Biochemist: The target is an archaeal aromatic ring hydroxylating enzyme.

Target sequence: MSLEEKIREKLKGIIDPELGLNIVDLGLIYELKVDNGKALIRMSLTTPACPYGPKILSDAKKAVENVPGVKEARVEITFNPPWNPSMASDEVKAMFENII

Starting minibinder: MTKEELIKKLQEIRTKLVENKDSISEEDLKDYIKETYELILDYYKKEDDYDHYKKRLDKFQNIKNFEKRYRNHVIFLRLIIILLEQ

The predicted pose of the binder on its target:
Amino acid sequence: MSLEEKIREKLKGIIDPELGLNIVDLGLIYELKVDNGKALIRMSLTTPACPYGPKILSDAKKAVENVPGVKEARVEITFNPPWNPSMASDEVKAMFENII
Amino acid sequence: MTKEELIKKLQEIRTKLVENKDSISEEDLKDYIKETYELILDYYKKEDDYDHYKKRLDKFQNIKNFEKRYRNHVIFLRLIIILLEQ
């Protein structure tokens, strides 16, 4: 597995506590780059008003830092574009379609 | 009411559901679902989306399993708020 793939798998352990779904399957990881062991993650939250945002960000940074081969991690929050349910994985999108 | 007022009221309901997850009764959930339906249908009463939301709300008010009904309603509230904010 590439270092990027290892990072993505680690990020699947991070759950949005309001939806009960992991941040990767929700489509919250907008950009994941690794260069010389330096990881940059640009991600979003399902809403800017999410009270769990700081914890999700902190957990994501720690998870990426714990991947062997990562020397440093930078995790940035963006709402441009705002998160949309269509960004989720096909499985999660199917679940949303049955609900909405 | 305005769209912004509807969004605030729906956010308040969702917050109460999430904060009281472990203590919410079947009667409480029923009341919150009813309140949500009344807000949405009142907002859309004379617009093209009324029949759409009425069908969806009717479908989900009849879910028999309590924990499934709770989870689906919490998710529904997040999704509808996101759609309204677009």
């Amino acid at each position: 597995m590439s270092l990027e793939e290892k990072i993505r798998e680690k990020l699947k352990g991070i759950i949005d506590p309001e939806l009960g779904l992991n941040i990767v399957d929700l489509g919250l990881i907008y950009e994941l780059k690794v260069d010389n062991g330096k990881a940059l993650i640009r991600m979003s939250l399902t809403t800017p008003a999410c009270p769990y945002g700081p914890k999700i960000l902190s957990d994501a940074k720690k998870a990426v830092e714990n991947v062997p081969g990562v020397k440093e991690a930078r995790v940035e929050i963006t709402f441009n574009p705002p998160w949309n349910p269509s960004m989720a994985s096909d499985e999660v999108k199917a679940m949303f379609e049955n609900i909405i | 009411m305005t769209k912004e007022e509807l969004i605030k009221k729906l956010q308040e309901i969702r917050t109460k559901l999430v904060e009281n997850k472990d203590s919410i009764s079947e009667e409480d959930l029923k009341d919150y679902i009813k309140e949500t339906y009344e807000l949405i249908l009142d907002y859309y009463k004379k617009e093209d989306d009324y029949d759409h939301y009425k069908k969806r709300l009717d479908k989900f008010q009849n879910i028999k399993n309590f924990e499934k009904r709770y989870r689906n309603h919490v998710i529904f509230l997040r999704l509808i708020i996101i759609l309204l904010e677009q």

Structural biologist: All the structures and binding effects we discuss are computed, and none is measured.

Biochemist: What does R78E do to the binder?

Structural biologist: The mutant is predicted to bind more weakly than the starting design, which remains the parent. R78, in the binder's fourth helix, forms a salt bridge with target E18 and lies against target L19 and T47. Glutamate puts a negative charge near E18, so repulsion is a plausible cause, though the mutant has no reliable pose to confirm it.

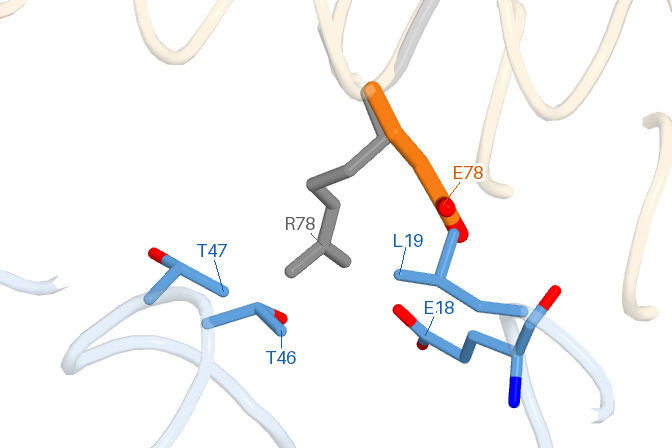
R78E near target E18, L19, T46 and T47, with the old side chain gray, the new one orange and target residues blue. In every panel, a dashed line is a polar contact in that particular model; the text follows the consensus of the predictions, so the two can differ.

Biochemist: And L41A, in the second helix?

Structural biologist: It is predicted to bind more tightly and becomes the parent. Neither leucine nor alanine makes steady contact with the target here. Elsewhere, binder Y53 gains contact with target I100 and binder V74 with target E18, while binder N72 leaves target I99. The smaller side chain may let the helices settle differently, but the contacts offer no direct explanation.

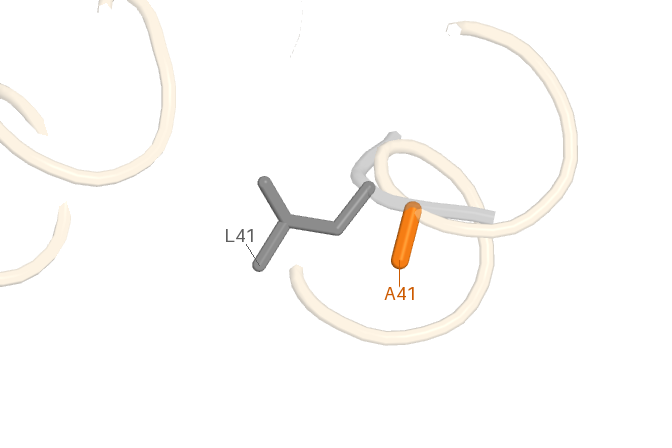
L41A, with no target residue close enough to draw.

Biochemist: What about R56F/R71K/L79I?

Structural biologist: Predicted binding is far weaker, so the parent stays. Its R56, in the third helix, hydrogen-bonds to the backbone of target E97 and I100. In the fourth helix, R71 bonds to the backbone of target P17 and E18, and L79 nestles against target P85, F96, I99 and I100. Phenylalanine's side chain cannot make such bonds, lysine offers fewer, and isoleucine branches differently from leucine. With no dependable pose, this mutant cannot separate those effects.

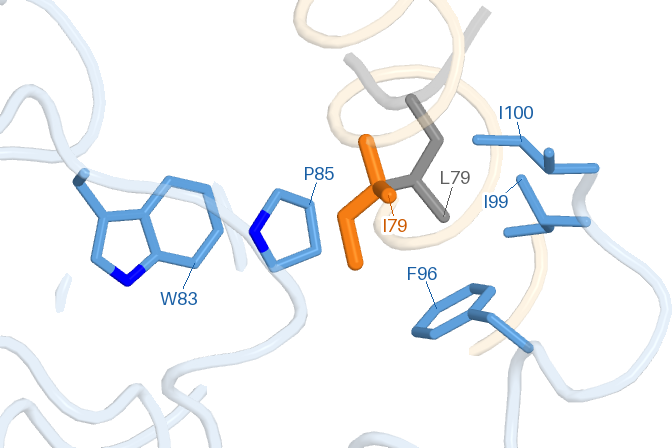
The L79I edit beside target W83, P85, F96, I99 and I100.

Biochemist: How does H52W fare?

Structural biologist: It is expected to bind much more weakly and is dropped. Binder H52, in the third helix, only grazes I100, the target's last residue, and the mutant cannot be placed with confidence. Tryptophan may crowd the chain end or disturb the binder itself, but so light a contact hardly explains the loss.

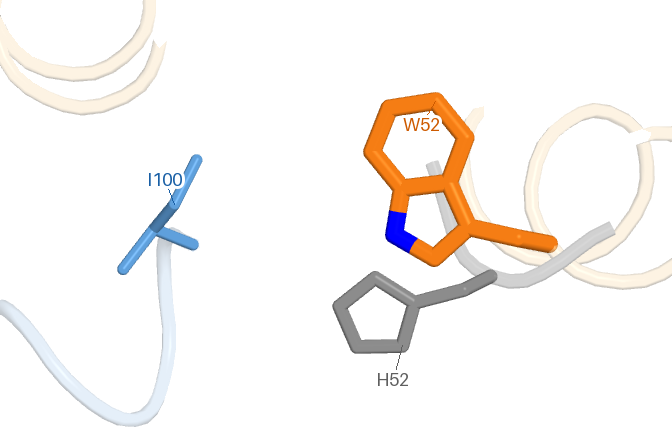
H52W beside target I100.

Biochemist: What happens with F60W/I75M/R78N?

Structural biologist: That mutant is predicted to bind far more weakly, and the parent is unchanged. Binder F60 rests on target I99, I75 on target L19, F96 and I99, and R78 on target L19 and T47. The edits bring a larger ring, a more flexible chain and a short polar group to this mostly hydrophobic surface. Any of them could spoil the fit, and no clear binding arrangement emerges.

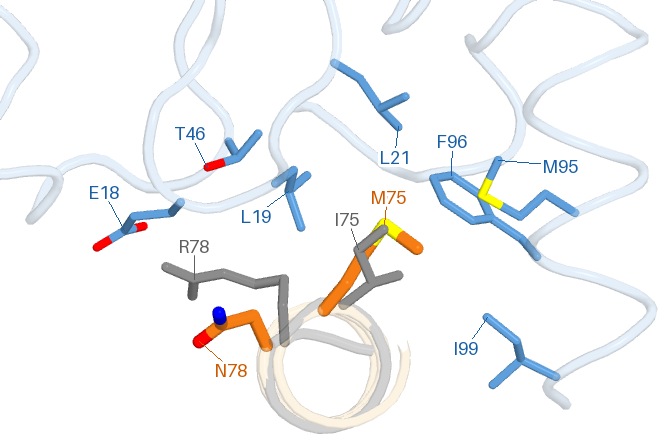
I75M and R78N near target E18, L19, T46, F96 and I99.

Biochemist: And H52N/K59E/L79I?

Structural biologist: Much weaker binding is predicted, with an uncertain pose, so none is kept. Binder H52 and K59 only brush target I100 and N98, respectively, whereas L79 is central to the hydrophobic contact. L79I has now appeared in two weakened mutants, which makes it a suspect, but both carry other edits, here including a charge reversal.

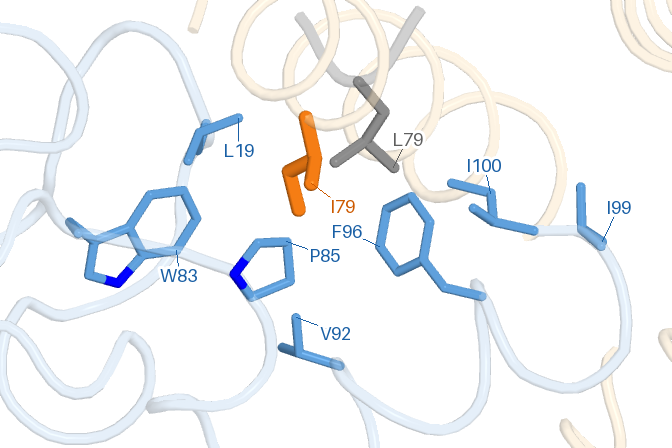
L79I among target L19, W83, P85, F96, I99 and I100.

Biochemist: What comes of R14K/R71V/F76L?

Structural biologist: It is predicted to bind far more weakly, and we keep the parent. There, R14 in the first helix forms a salt bridge with target E18, R71 bonds to the backbone of the same loop, and F76 lies against target I99 and I100. Lysine keeps the charge with less reach, valine gives up side-chain hydrogen bonding, and leucine offers less surface than phenylalanine. Both ends of the interface could suffer, though the mutant's position is unresolved.

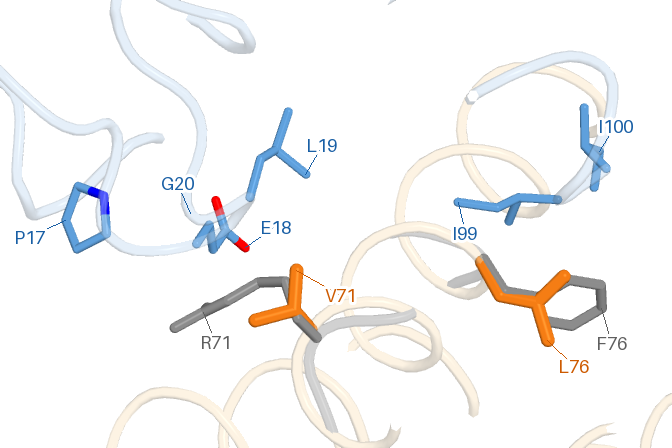
R71V and F76L with target P17, E18, L19, G20, I99 and I100.

Biochemist: How about K59P/R71Q/L79S?

Structural biologist: The prediction is much weaker binding, so it is set aside. Binder K59 scarcely reaches target N98, but a proline could distort the third helix. Glutamine removes the charge that R71 holds near the target's E18 loop, and serine replaces L79 with a small polar group facing target P85 and F96. Without a credible pose, each is only a possible cause.

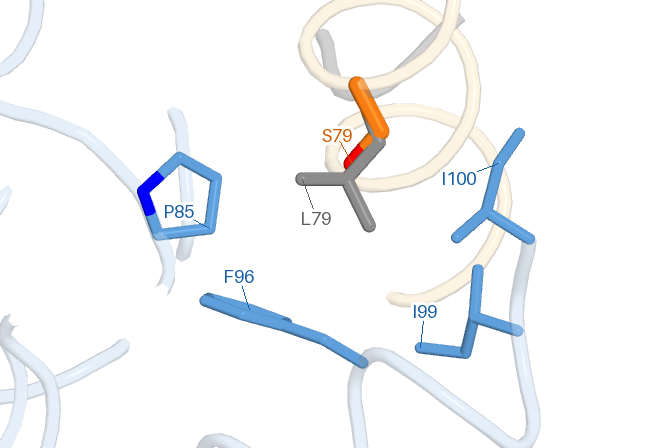
L79S facing target P85, F96, I99 and I100.

Biochemist: What does I75Y do?

Structural biologist: This mutant is predicted to bind more weakly and does not replace the parent. Tyrosine keeps isoleucine's contacts with target L19 and I99 and adds a hydrogen bond to the L19 backbone, but loses target F96. Binder N72 regains target I99, while binder R14 and V18 stop packing against target E18 and R71 loses its bond to target P17. The larger ring seems to shift its neighbors, costing more than the new bond provides.

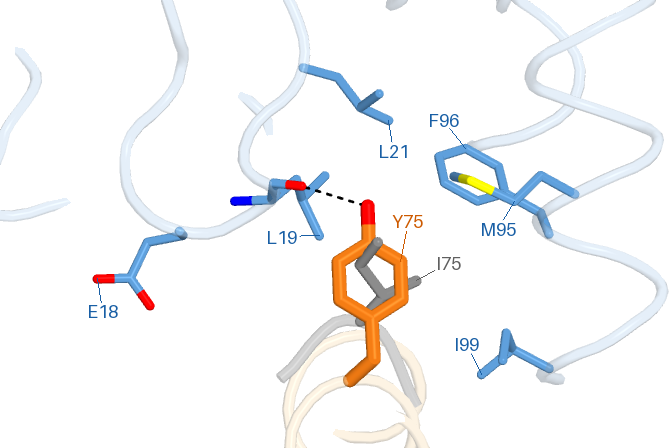
I75Y near target E18, L19, L21, M95, F96 and I99.

Biochemist: And R56F by itself?

Structural biologist: Alone, it is predicted to bind far more weakly, so the parent stands. Arginine bonds to the backbone of target E97 and I100 and lies along N98, I99 and I100, whereas phenylalanine yields no trustworthy pose. The target's tail probably needs a hydrogen-bond donor here, perhaps a positive one. This edit could by itself account for the R56F/R71K/L79I result, which weakens the case against L79I.

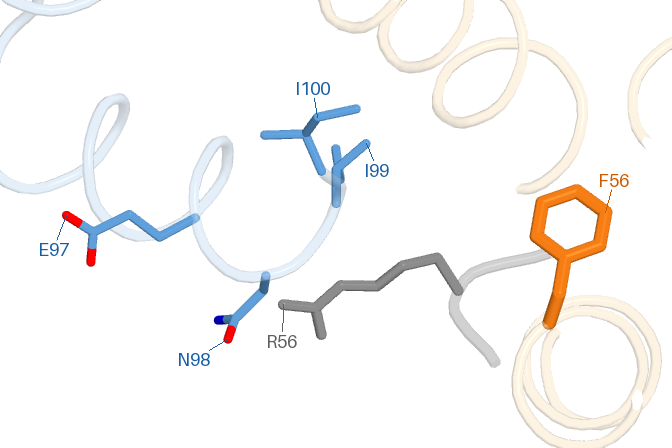
R56F beside target E97, N98, I99 and I100.

Biochemist: What about K21E/R56P/R71T?

Structural biologist: Binding is expected to be much weaker, and the edits are discarded. Binder K21, in a loop, has only marginal contact with target P17, though glutamate would add negative charge near target E18. Proline cannot make R56's bonds to the tail and may bend the helix, while threonine is probably too short to make R71's. The mutant finds no convincing placement, and the effects cannot be separated.

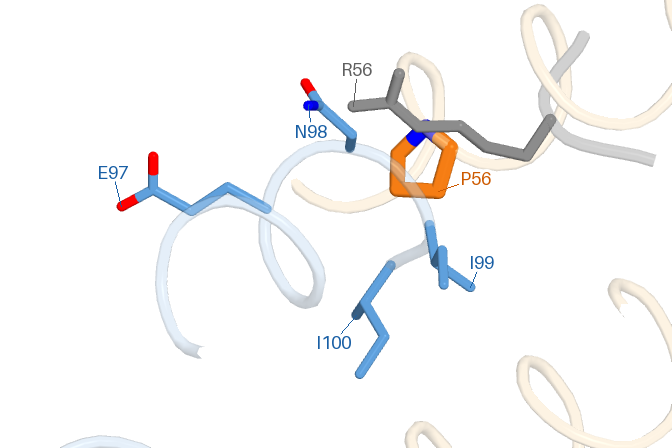
R56P next to target E97, N98, I99 and I100.

Biochemist: What happens with R56K/R78F/I82Y?

Structural biologist: The mutant is predicted to bind far more tightly and becomes the parent. K56 remains a positive donor, bonding to the backbone of target N98 in place of E97 and I100. F78 keeps target L19 and trades T47 for T46 and W83. Y82 lies against target N84 and P85, where isoleucine met W83 and P85. Binder N72 also returns to target I99.

The rings plausibly cover the target's loops better, though no edit can be credited alone. Binder R71 loses its bonds to target P17 and E18 and its contact with L19, so these appear dispensable in this arrangement.

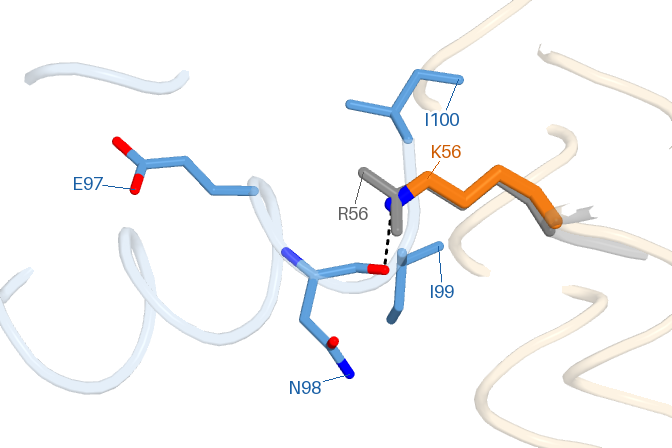
The R56K edit with target E97, N98, I99 and I100.

Biochemist: And Y50G, in the third helix?

Structural biologist: Tighter binding is predicted, and this becomes the parent. Neither residue touches the target consistently, and the only contact changes are losses: binder K56 stops packing against target I100, and binder L79 against target I99. The contacts do not explain the gain.

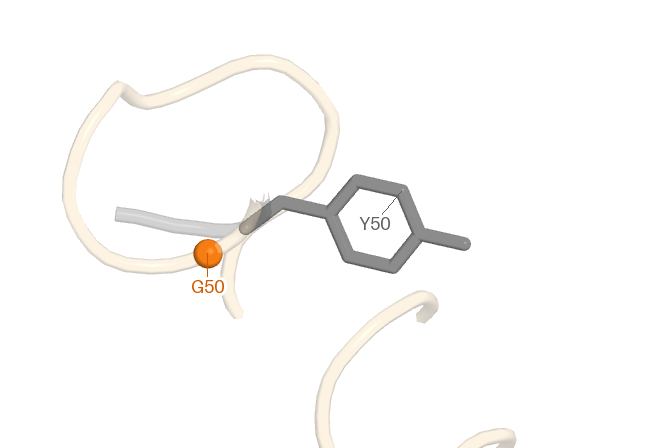
Y50G, with no target residue near enough to show.

Biochemist: How does I75P/F76A/F78T fare?

Structural biologist: It is predicted to bind much more weakly, leaving the parent in place. Binder I75 covers target F96 and I99, F76 meets target I100, and F78 spans target L19, T46 and W83. Together the edits strip hydrophobic surface from the fourth helix and put a proline within it, which may be why no well-defined complex appears.

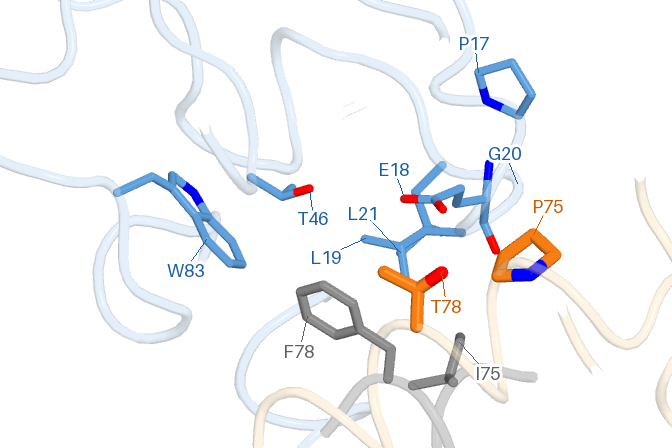
I75P and F78T near target P17, E18, L19, T46 and W83.

Biochemist: What does N72D do?

Structural biologist: Predicted binding is about the same, so the parent keeps N72. Asparagine and aspartate are similar in size, and both rest against target I99. That contact seems indifferent to the added charge.

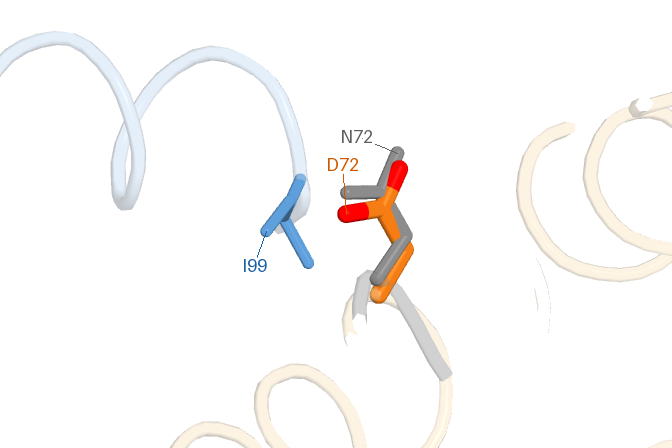
N72D beside target I99.

Biochemist: And K56E/F60H/L79F?

Structural biologist: The mutant is expected to bind far more weakly and is not carried forward. Glutamate cannot donate K56's hydrogen bond to the backbone of target N98. Histidine is more polar than F60 against target I99, and phenylalanine may crowd L79's place among target P85, F96 and I100. The pose is too uncertain to say which matters most.

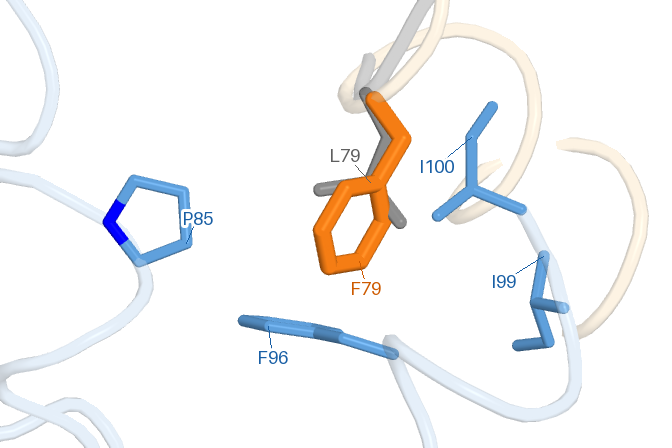
L79F with target P85, F96, I99 and I100.

Biochemist: What about K59H?

Structural biologist: It is predicted to bind about as tightly as the parent, which we keep. Neither side chain holds a steady contact with the target, consistent with a position outside the main interface.

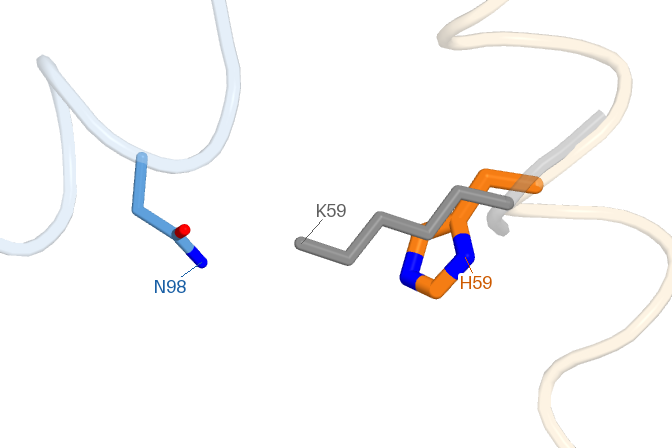
K59H near target N98.

Biochemist: Which design is best overall?

Structural biologist: The one carrying L41A/Y50G/R56K/R78F/I82Y. It is predicted to bind far more tightly than the start, with a confidently modelled interface.

Final sequence: MTKEELIKKLQEIRTKLVENKDSISEEDLKDYIKETYELIADYYKKEDDGDHYKKKLDKFQNIKNFEKRYRNHVIFLFLIIYLLEQ

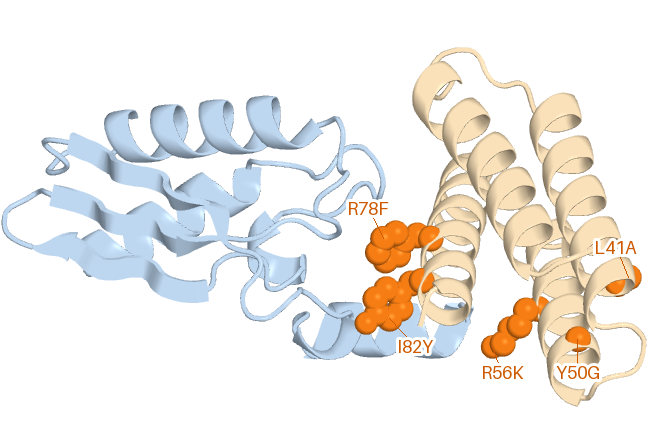
The final complex, with the target pale blue, the binder pale orange and side chains that differ from the start as orange spheres.

Biochemist: So what does this target want from a binder?

Structural biologist: The predictions favor hydrophobic cover from the fourth helix. Binder I75 and L79 meet target F96, and F76 and L83 meet target I100, supported by F60 against target I99 and Y53 against I100. They also favor aromatic F78 and Y82 against the target's loops, around L19, T46 and W83 to P85, although these arrive together with K56. Position 56 appears to need a long, positive donor for the backbone of the target's tail, whose last residue also bonds to binder H52. Away from the interface, small residues at 41 and 50 help for unclear reasons, while H59 and D72 are tolerated.

Single edits argue against glutamate at 78, phenylalanine at 56, tryptophan at 52 and tyrosine at 75. Less certainly, since the evidence comes from combined edits, the predictions disfavor replacing L79, shrinking the fourth helix's hydrophobic side chains, or putting proline in the contacting helices.